The target was integration host factor from Eggerthellaceae, possibly a single domain of it.

Target sequence: MSARKARAALKVRIKIGEVFVADAMAHPDAQDMRVKQFIMAFPGFGCARAEAVMRAAKIAETRRVRSLGTRQRSRLVEILAQG

Starting nanobody (VHH), numbered sequentially along the chain: QVQLQESGGGLVQAGGSLRLSCAASGSTYSLNVMGWYRQAPGKQRELVAVIRKDLTLYADSVKGRFTISRDNAKNTVYLQMDSLRPEDTAVYYCNAHRRTYGGERYWGQGTQVTVSS

Computed backbone of the complex, before any changes:
Amino acid sequence: MSARKARAALKVRIKIGEVFVADAMAHPDAQDMRVKQFIMAFPGFGCARAEAVMRAAKIAETRRVRSLGTRQRSRLVEILAQG
Amino acid sequence: QVQLQESGGGLVQAGGSLRLSCAASGSTYSLNVMGWYRQAPGKQRELVAVIRKDLTLYADSVKGRFTISRDNAKNTVYLQMDSLRPEDTAVYYCNAHRRTYGGERYWGQGTQVTVSS
């Protein structure tokens, strides 16, 4: 295994709040995640809220974390760090 | 400003137990995430355990032997360490932060735990 187990471990660290947003987003195991799934790892961000965040930041539905531009990354850090 | 003070470290034989405490003082409202990290000589600081509300996370090396708990009224986090091994020898640091996924992490000065064989 596996990239799948590594991503699951990172998601647990995110859920409990052990890792800050910028560090989670830069983490190697986040790079191939869909952005929606990455956002949903944060408490309080269900499907509807994750979709609203992506629309506000102009992030396409199919984007992966590795493909985010600098402004999009900064915007996500700002939104997700607020909790 | 938050100050964290660890206590409960010491010397113990392998197989023994210790209980660490970490009391938070100062502006402690909304310190939602508390935890323990450790650093052995020549090694990087590593996560031991973290707690937020009813959620806990443990390093694989300590699962089943260590238990993190928290007394919110006292702003104190505890680490019960059972079945101690020589490889648990390290300085143990308390850590806390608000659940903003950003901002400031607060650290204690550390308490030495030494496990003899």
């Amino acid at each position: 295994m596996s990239a799948r187990k590594a991503r699951a471990a990172l998601k647990v660290r995110i859920k409990i709040g052990e890792v800050f947003v910028a560090d989670a987003m830069a983490h190697p195991d986040a790079q191939d995640m869909r952005v929606k799934q990455f956002i949903m790892a944060f408490p309080g961000f269900g499907c509807a809220r994750a979709e609203a965040v992506m629309r506000a930041a102009k992030i396409a539905e199919t984007r992966r974390v590795r493909s985010l531009g600098t402004r999009q990354r900064s915007r996500l850090v700002e939104i997700l760090a607020q909790g | 400003q938050v100050q964290l003070q660890e206590s409960g470290g010491g010397l113990v034989q392998a197989g023994g137990s210790l209980r660490l405490s970490c009391a938070a003082s100062g502006s402690t409202y909304s310190l939602n995430v508390m935890g323990w990290y450790r650093q052995a000589p020549g090694k990087q600081r590593e996560l031991v355990a973290v707690i937020r509300k009813d959620l806990t996370l443990y390093a694989d090396s300590v699962k089943g032997r260590f238990t993190i708990s928290r007394d919110n009224a006292k702003n104190t986090v505890y680490l019960q360490m059972d079945s101690l091994r020589p490889e648990d020898t390290a300085v143990y640091y308390c850590n806390a932060h608000r659940r903003t996924y950003g901002g400031e992490r607060y650290w204690g000065q550390g308490t030495q735990v030494t496990v003899s064989s």

All structures and binding effects were predicted in silico, and none was measured.

## Variant 1: position 101

Changing tyrosine 101 to isoleucine, in CDR3, was predicted to diminish binding. The tyrosine had lain against target Ile14, Gly17, Val21, Phe42 and Pro43, hydrogen bonding to the backbone of Ile14 and, through its own backbone, to Val21. Isoleucine touched only target Ala81, so the shorter, branched side chain apparently could not hold the same site. The starting design remained the current lead.

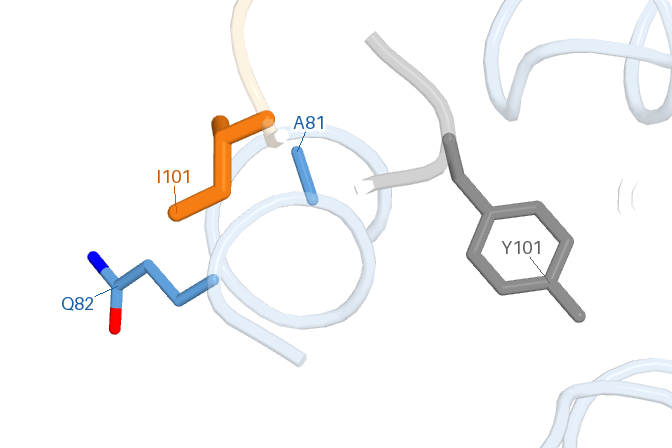
Tyrosine 101 to isoleucine near target Ala81 and Gln82, with the old binder laid onto the new pose, the old side chain gray, the new one orange and target residues blue. Dashes in these pictures mark polar contacts in a single prediction; a bond that most other predictions lack is treated as absent in the text.

## Variant 2: position 57

With leucine 57 changed to tyrosine in CDR2, the variant outperformed the current lead in silico and replaced it. Leucine had contacted target Val12, Arg13 and Ile16. Tyrosine gave up Ile16 but reached Ala9, its broad ring probably suiting this stretch of helix. Elsewhere, binder Tyr101 gained contact and a backbone hydrogen bond with target Ala81.

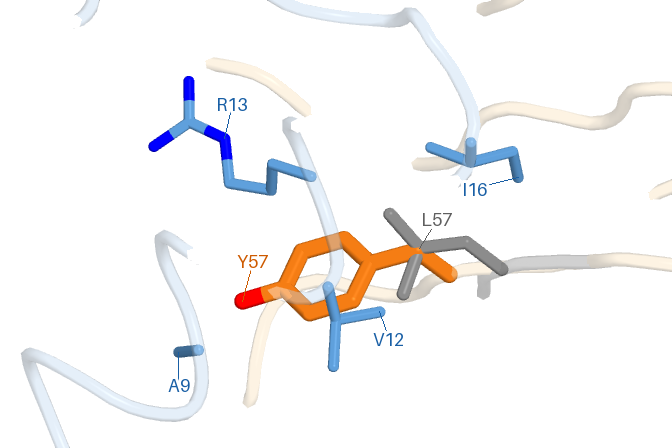
Leucine 57 to tyrosine, with target Ala9, Val12, Arg13 and Ile16.

## Variant 3: positions 28 and 57

Threonine 28 to valine in CDR1, together with tyrosine 57 to leucine, was predicted to be harmful. Neither residue at 28 had lasting contact with the target. Leucine traded target Ala9 back for Ile16, and binder Tyr101 lost its hold on target Ala81. Since this reversed the previous edit, position 57 was the likelier cause. Tyr57 stayed.

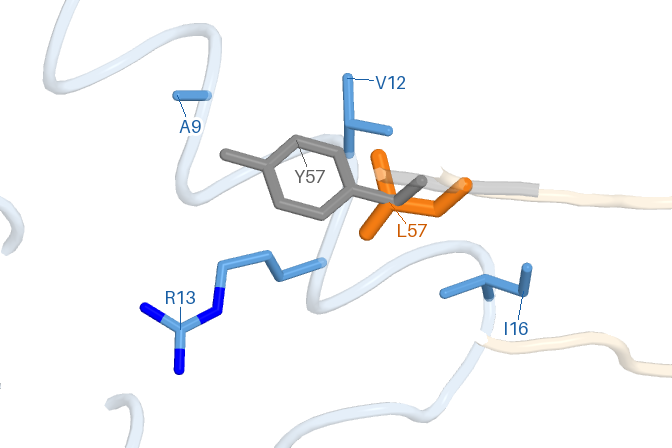
Tyrosine 57 to leucine, with target Ala9, Val12, Arg13 and Ile16.

## Variant 4: position 97

The CDR3 edit of histidine 97 to asparagine underperformed in silico and was dropped. Both side chains touched target Phe20, but only histidine hydrogen bonded to the backbone of Gly17. Binder Val33 gained contact with target Gly17, while Tyr101 lost its links to target Ala81. The missing hydrogen bonds may have outweighed the added contact.

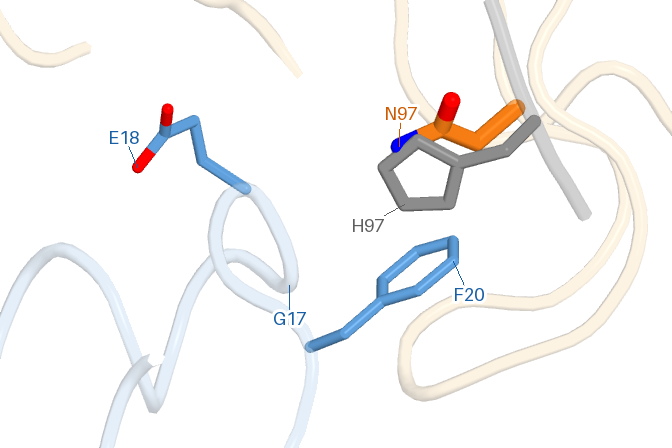
Histidine 97 to asparagine, with target Gly17, Glu18 and Phe20.

## Variant 5: position 57

Tyrosine 57 to arginine was predicted to destabilize the complex severely. Arginine formed a salt bridge with target Glu18, but left Ala9 and Val12 and placed its positive charge near Arg13. Binder Tyr37 and Val50 lost their interactions with target Glu18, and Arg52 its hydrogen bond to target Ile16. Repulsion and disturbed neighbors probably cost more than the salt bridge returned, and the edit was discarded.

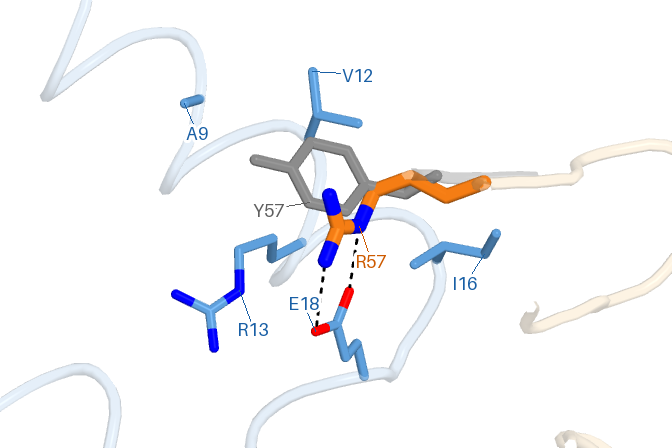
Tyrosine 57 to arginine, with target Ala9, Val12, Arg13, Ile16 and Glu18.

## Variant 6: position 101

Changing tyrosine 101 to phenylalanine was predicted to be damaging. Without the hydroxyl, the hydrogen bond to target Ile14 disappeared, as did contact with Ile14 and Gly17. The ring kept Val21, Phe42, Pro43 and Ala81 and added Phe45, Leu80 and Gly83. The hydroxyl seemed to help position the ring, and tyrosine was retained.

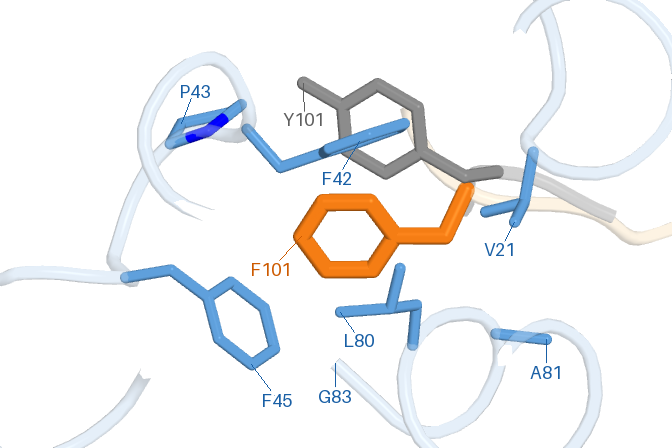
Tyrosine 101 to phenylalanine, with target Val21, Phe42, Pro43, Phe45, Leu80, Ala81 and Gly83.

## Variant 7: positions 97 and 103

A variant combining histidine 97 to tyrosine with glycine 103 to valine, both in CDR3, underperformed badly in silico. Histidine had bonded to target Gly17 and touched Phe20, which the glycine only grazed. The variant could not be placed reliably on the target. Added bulk near Phe20 was a possible cause, though neither edit could be singled out, and both were dropped.

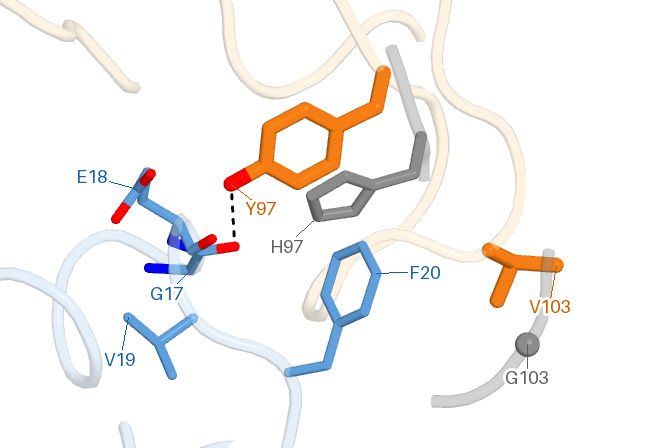
Histidine 97 to tyrosine and glycine 103 to valine, with target Gly17, Glu18, Val19 and Phe20.

## Variant 8: position 103

On its own, glycine 103 to asparagine was predicted to diminish binding. Asparagine made fuller contact with target Phe20, but binder Tyr101 lost its hydrogen bond to target Ile14 and its contact with Ile14 and Gly17. Glycine, which stayed, may permit a loop shape that seats Tyr101.

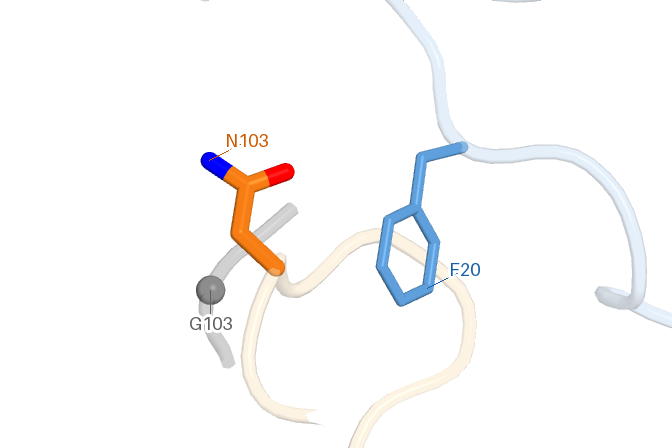
Glycine 103 to asparagine, with target Phe20.

## Variant 9: positions 99 and 102

Arginine 99 to glycine and glycine 102 to isoleucine, made together in CDR3, were predicted to boost binding, giving a new current lead. Arg99 had made no consistent contact, and its replacement brushed target Gly17. Gly102 had skimmed target Phe20 and Ala81, whereas isoleucine settled against Ala81. Framework Asp60 gained a salt bridge with target Lys5.

Hydrogen bonds were lost from binder Arg52, His97 and Tyr101 to target Lys15, Gly17 and Ala81, respectively. The new nonpolar contact and salt bridge may have compensated, but the credit could not be divided between the edits.

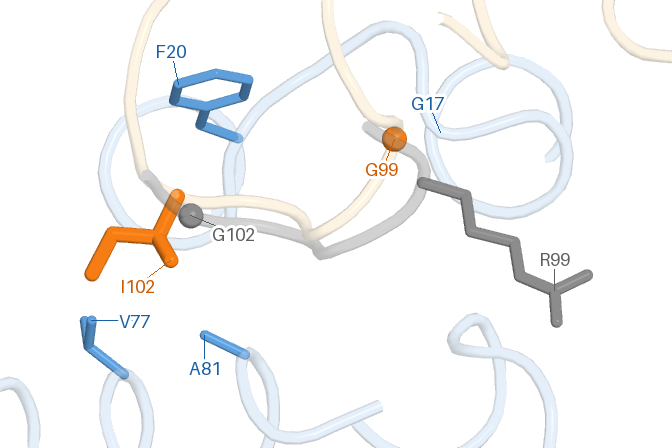
Glycine 102 to isoleucine and arginine 99 to glycine, with target Gly17, Phe20, Val77 and Ala81.

## Variant 10: position 101

Tyrosine 101 to tryptophan underperformed the current lead in silico and was set aside. Tryptophan preserved the hydrogen bonds to target Ile14 and Val21 and most surrounding contacts, but no longer rested against Ile14. Binder His97 regained its bond to target Gly17, while Asp60 lost its salt bridge. The larger ring perhaps fitted less closely.

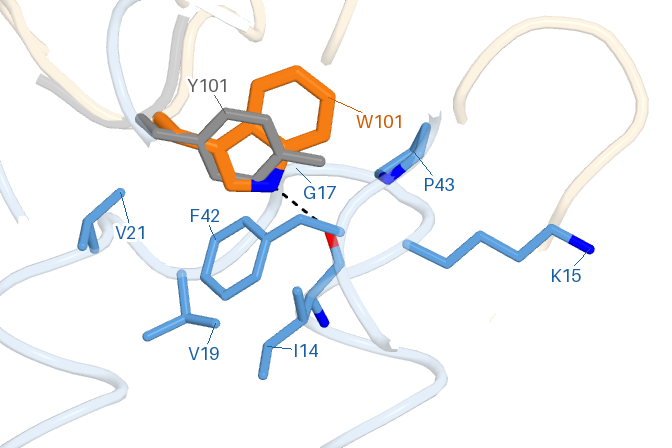
Tyrosine 101 to tryptophan, with target Ile14, Lys15, Gly17, Val19, Val21, Phe42 and Pro43.

## Variant 11: positions 103 and 105

Changing both glycine 103 and arginine 105 to serine in CDR3 was predicted to be very harmful. Arginine had hydrogen bonded to the backbone of target Glu18 and lain against Phe20, which Gly103 lightly touched. No dependable binding geometry emerged for the variant. Lost reach at 105 or lost flexibility at 103 could have been responsible, and neither edit was kept.

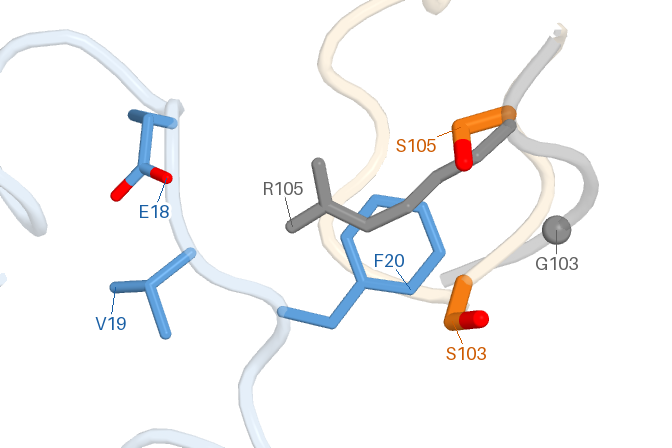
Arginine 105 to serine and glycine 103 to serine, with the variant laid onto the earlier design's pose beside target Glu18, Val19 and Phe20.

## Variant 12: position 101

Tyrosine 101 to isoleucine, now alongside Gly99 and Ile102, was predicted to diminish binding sharply. Isoleucine kept the backbone bond to target Val21 and touched Val21, Phe42, Phe45 and Leu80, but lost Ile14, Gly17 and Pro43. Binder His97 recovered its bond to target Gly17, and Asp60 lost its salt bridge. Hydrophobic contact alone apparently could not replace the tyrosine, which stayed.

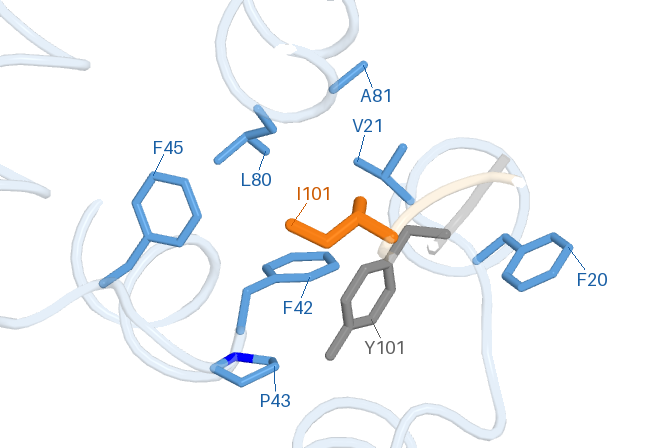
Tyrosine 101 to isoleucine, with target Phe20, Val21, Phe42, Pro43, Phe45, Leu80 and Ala81.

## Variant 13: position 105

Arginine 105 to methionine was predicted to destabilize the complex greatly and was rejected. Methionine still met target Phe20 but could not donate the hydrogen bond to the Glu18 backbone. Binder His97 took up a bond to that backbone without rescuing the variant. This suggested that arginine's charged, hydrogen-bonding tip mattered in addition to its length.

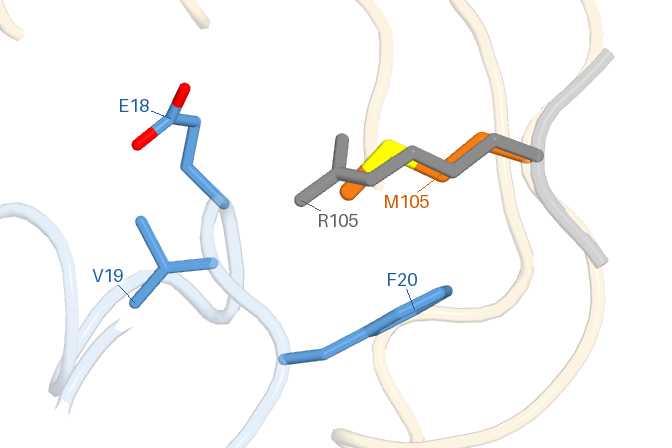
Arginine 105 to methionine, with target Glu18, Val19 and Phe20.

## Variant 14: position 97

Histidine 97 to asparagine, made this time with Gly99 and Ile102 present, was predicted to be advantageous and was carried forward. In this background histidine touched target Glu18 and Phe20 without a hydrogen bond. Asparagine kept Phe20 and bonded to the Gly17 backbone. Binder Tyr37 added contact with target Glu18, and Tyr101 a hydrogen bond to the backbone of target Lys15.

The edit that had removed the Gly17 bond in variant 4 restored it here, presumably because the altered loop now suited the smaller side chain.

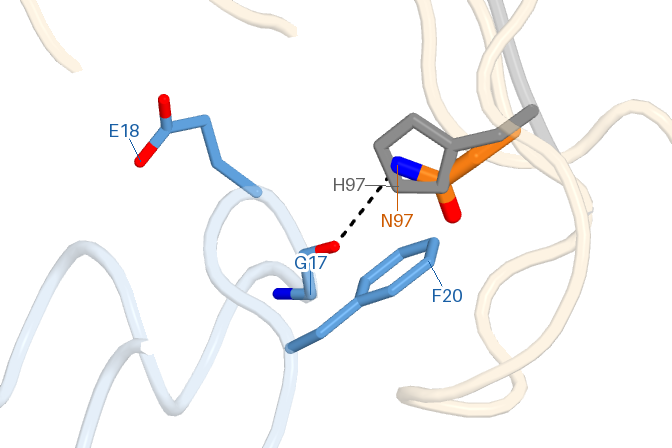
Histidine 97 to asparagine, with target Gly17, Glu18 and Phe20.

## Variant 15: position 57

Tyrosine 57 to phenylalanine was predicted to be tolerated, with essentially no change in binding. Both rings covered target Ala9, Val12 and Arg13, suggesting that the aromatic surface did the work and the hydroxyl was dispensable. The current lead kept its tyrosine.

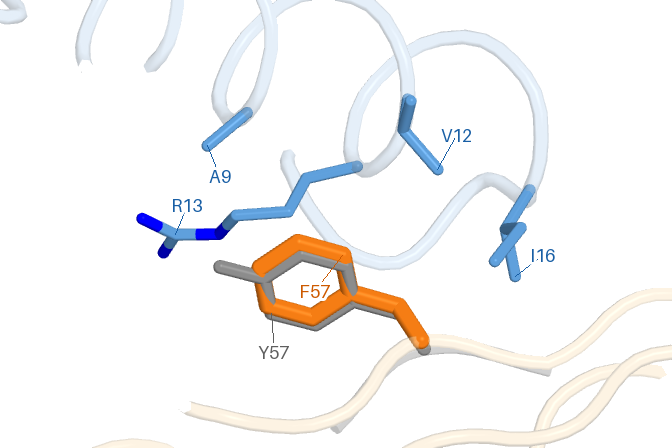
Tyrosine 57 to phenylalanine, with target Ala9, Val12, Arg13 and Ile16.

## Variant 16: position 101

With Asn97 in place, tyrosine 101 to isoleucine underperformed in silico and was not adopted. Isoleucine held the backbone bond to target Val21 and contacted Val21, Phe42, Phe45 and Leu80. The hydrogen bonds to target Ile14 and Lys15 vanished, and binder Leu55 lost contact with Lys15. Again, the side chain seemed to lack the necessary reach and polar tip.

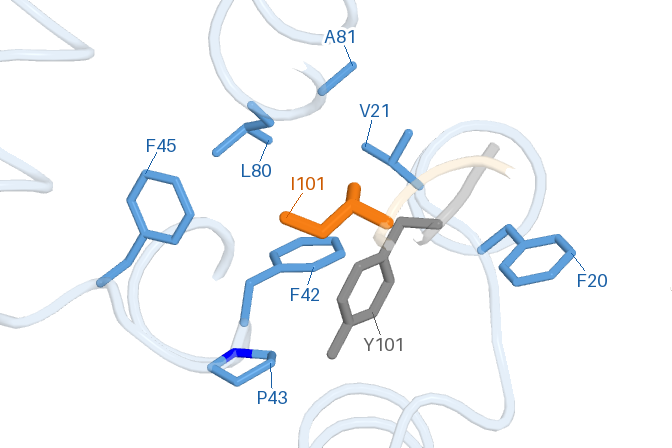
Tyrosine 101 to isoleucine, with target Phe20, Val21, Phe42, Pro43, Phe45, Leu80 and Ala81.

## Variant 17: position 101

Changing tyrosine 101 to proline was predicted to be harmful. Proline retained a backbone bond with target Val21 and touched Val21, Leu80 and Ala81. Its small ring reached neither Ile14 and Lys15 nor Phe42 and Pro43, which probably explained the result. Binder Leu55 also lost target Lys15, and the current lead stood.

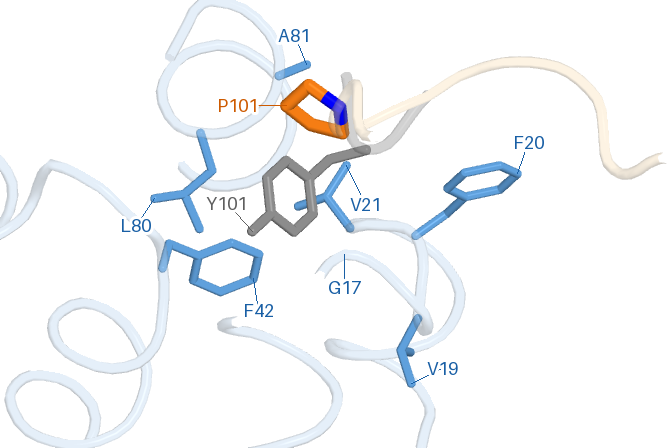
Tyrosine 101 to proline, with target Gly17, Val19, Phe20, Val21, Phe42, Leu80 and Ala81.

## Variant 18: position 52

In CDR2, arginine 52 to tyrosine was predicted to diminish binding, so arginine was kept. Tyrosine still leaned on target Ile16 but made no hydrogen bond to its backbone, and binder Tyr37 lost its nonpolar contact with target Glu18. The flexible arginine was probably better able to combine surface contact with a well-aimed hydrogen bond.

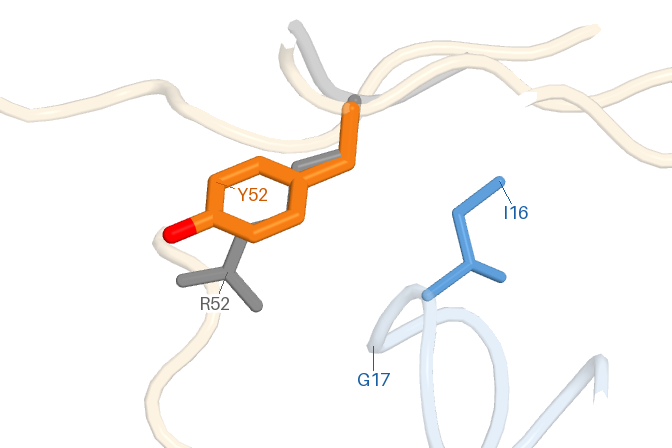
Arginine 52 to tyrosine, with target Ile16 and Gly17.

## Variant 19: positions 55 and 97

Leucine 55 to phenylalanine in CDR2, paired with asparagine 97 to tryptophan, underperformed by a wide margin in silico and was discarded. Leucine had rested on target Lys15 and Ile16, while asparagine had bonded to Gly17 and touched Phe20. The variant's placement was too uncertain to read contacts from. Crowding at 97 would fit variant 7, but both variants carried a second edit.

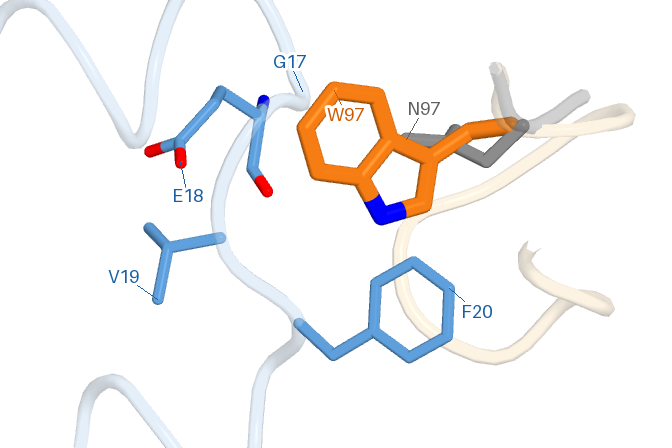
Asparagine 97 to tryptophan, with the variant laid onto the earlier design's pose beside target Gly17, Glu18, Val19 and Phe20.

## The resulting design

The best design was variant 14, carrying leucine 57 to tyrosine, histidine 97 to asparagine, arginine 99 to glycine and glycine 102 to isoleucine. It far outperformed the starting nanobody in silico, and its interface was predicted with confidence.

Final sequence: QVQLQESGGGLVQAGGSLRLSCAASGSTYSLNVMGWYRQAPGKQRELVAVIRKDLTYYADSVKGRFTISRDNAKNTVYLQMDSLRPEDTAVYYCNANRGTYIGERYWGQGTQVTVSS

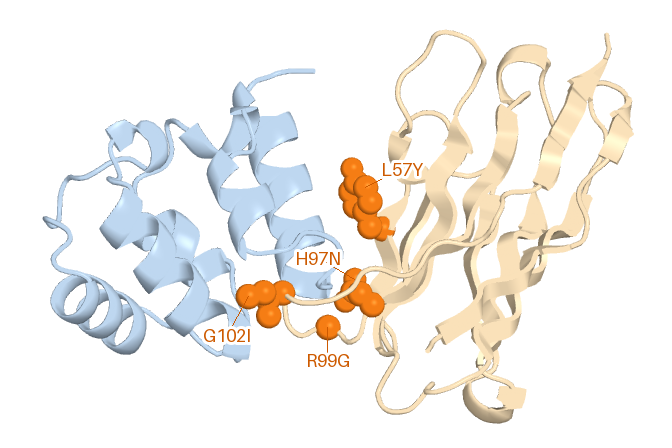
The whole final complex, with the target pale blue, the binder pale orange and side chains that differ from the start as orange spheres.

## What this target wants

The predictions favored hydrogen bonds to the target backbone from Ile14 to Val21, surrounded by nonpolar contact. At binder position 101 they favored tyrosine over every substitute tried, probably because it bonded to target Ile14 and Lys15 while spanning Ile14, Val21, Phe42 and Pro43. Arginine was preferred at 52, bonding to target Ile16, and at 105, where it bonded to target Glu18, touched Phe20 and, in the final design, formed a salt bridge with Asp23.

Position 57 favored an aromatic ring over target Ala9, Val12 and Arg13. Position 97 favored a compact polar side chain reaching target Gly17, with asparagine preferred only once Gly99 and Ile102 were present. That pair was favored jointly, with Ile102 against target Ala81. Binder Val33, Tyr37, Leu47, Val50 and Leu55 supported the interface around target Ile16 and Glu18, and Asp60 paired with target Lys5, though none was tested alone.

The predictions argued against positive charge at 57 beside target Arg13, replacing the arginines at 52 and 105 with residues that lose their hydrogen bonds, and giving up Gly103. Large aromatics at 97 were also suspect, although they were tried only alongside other edits.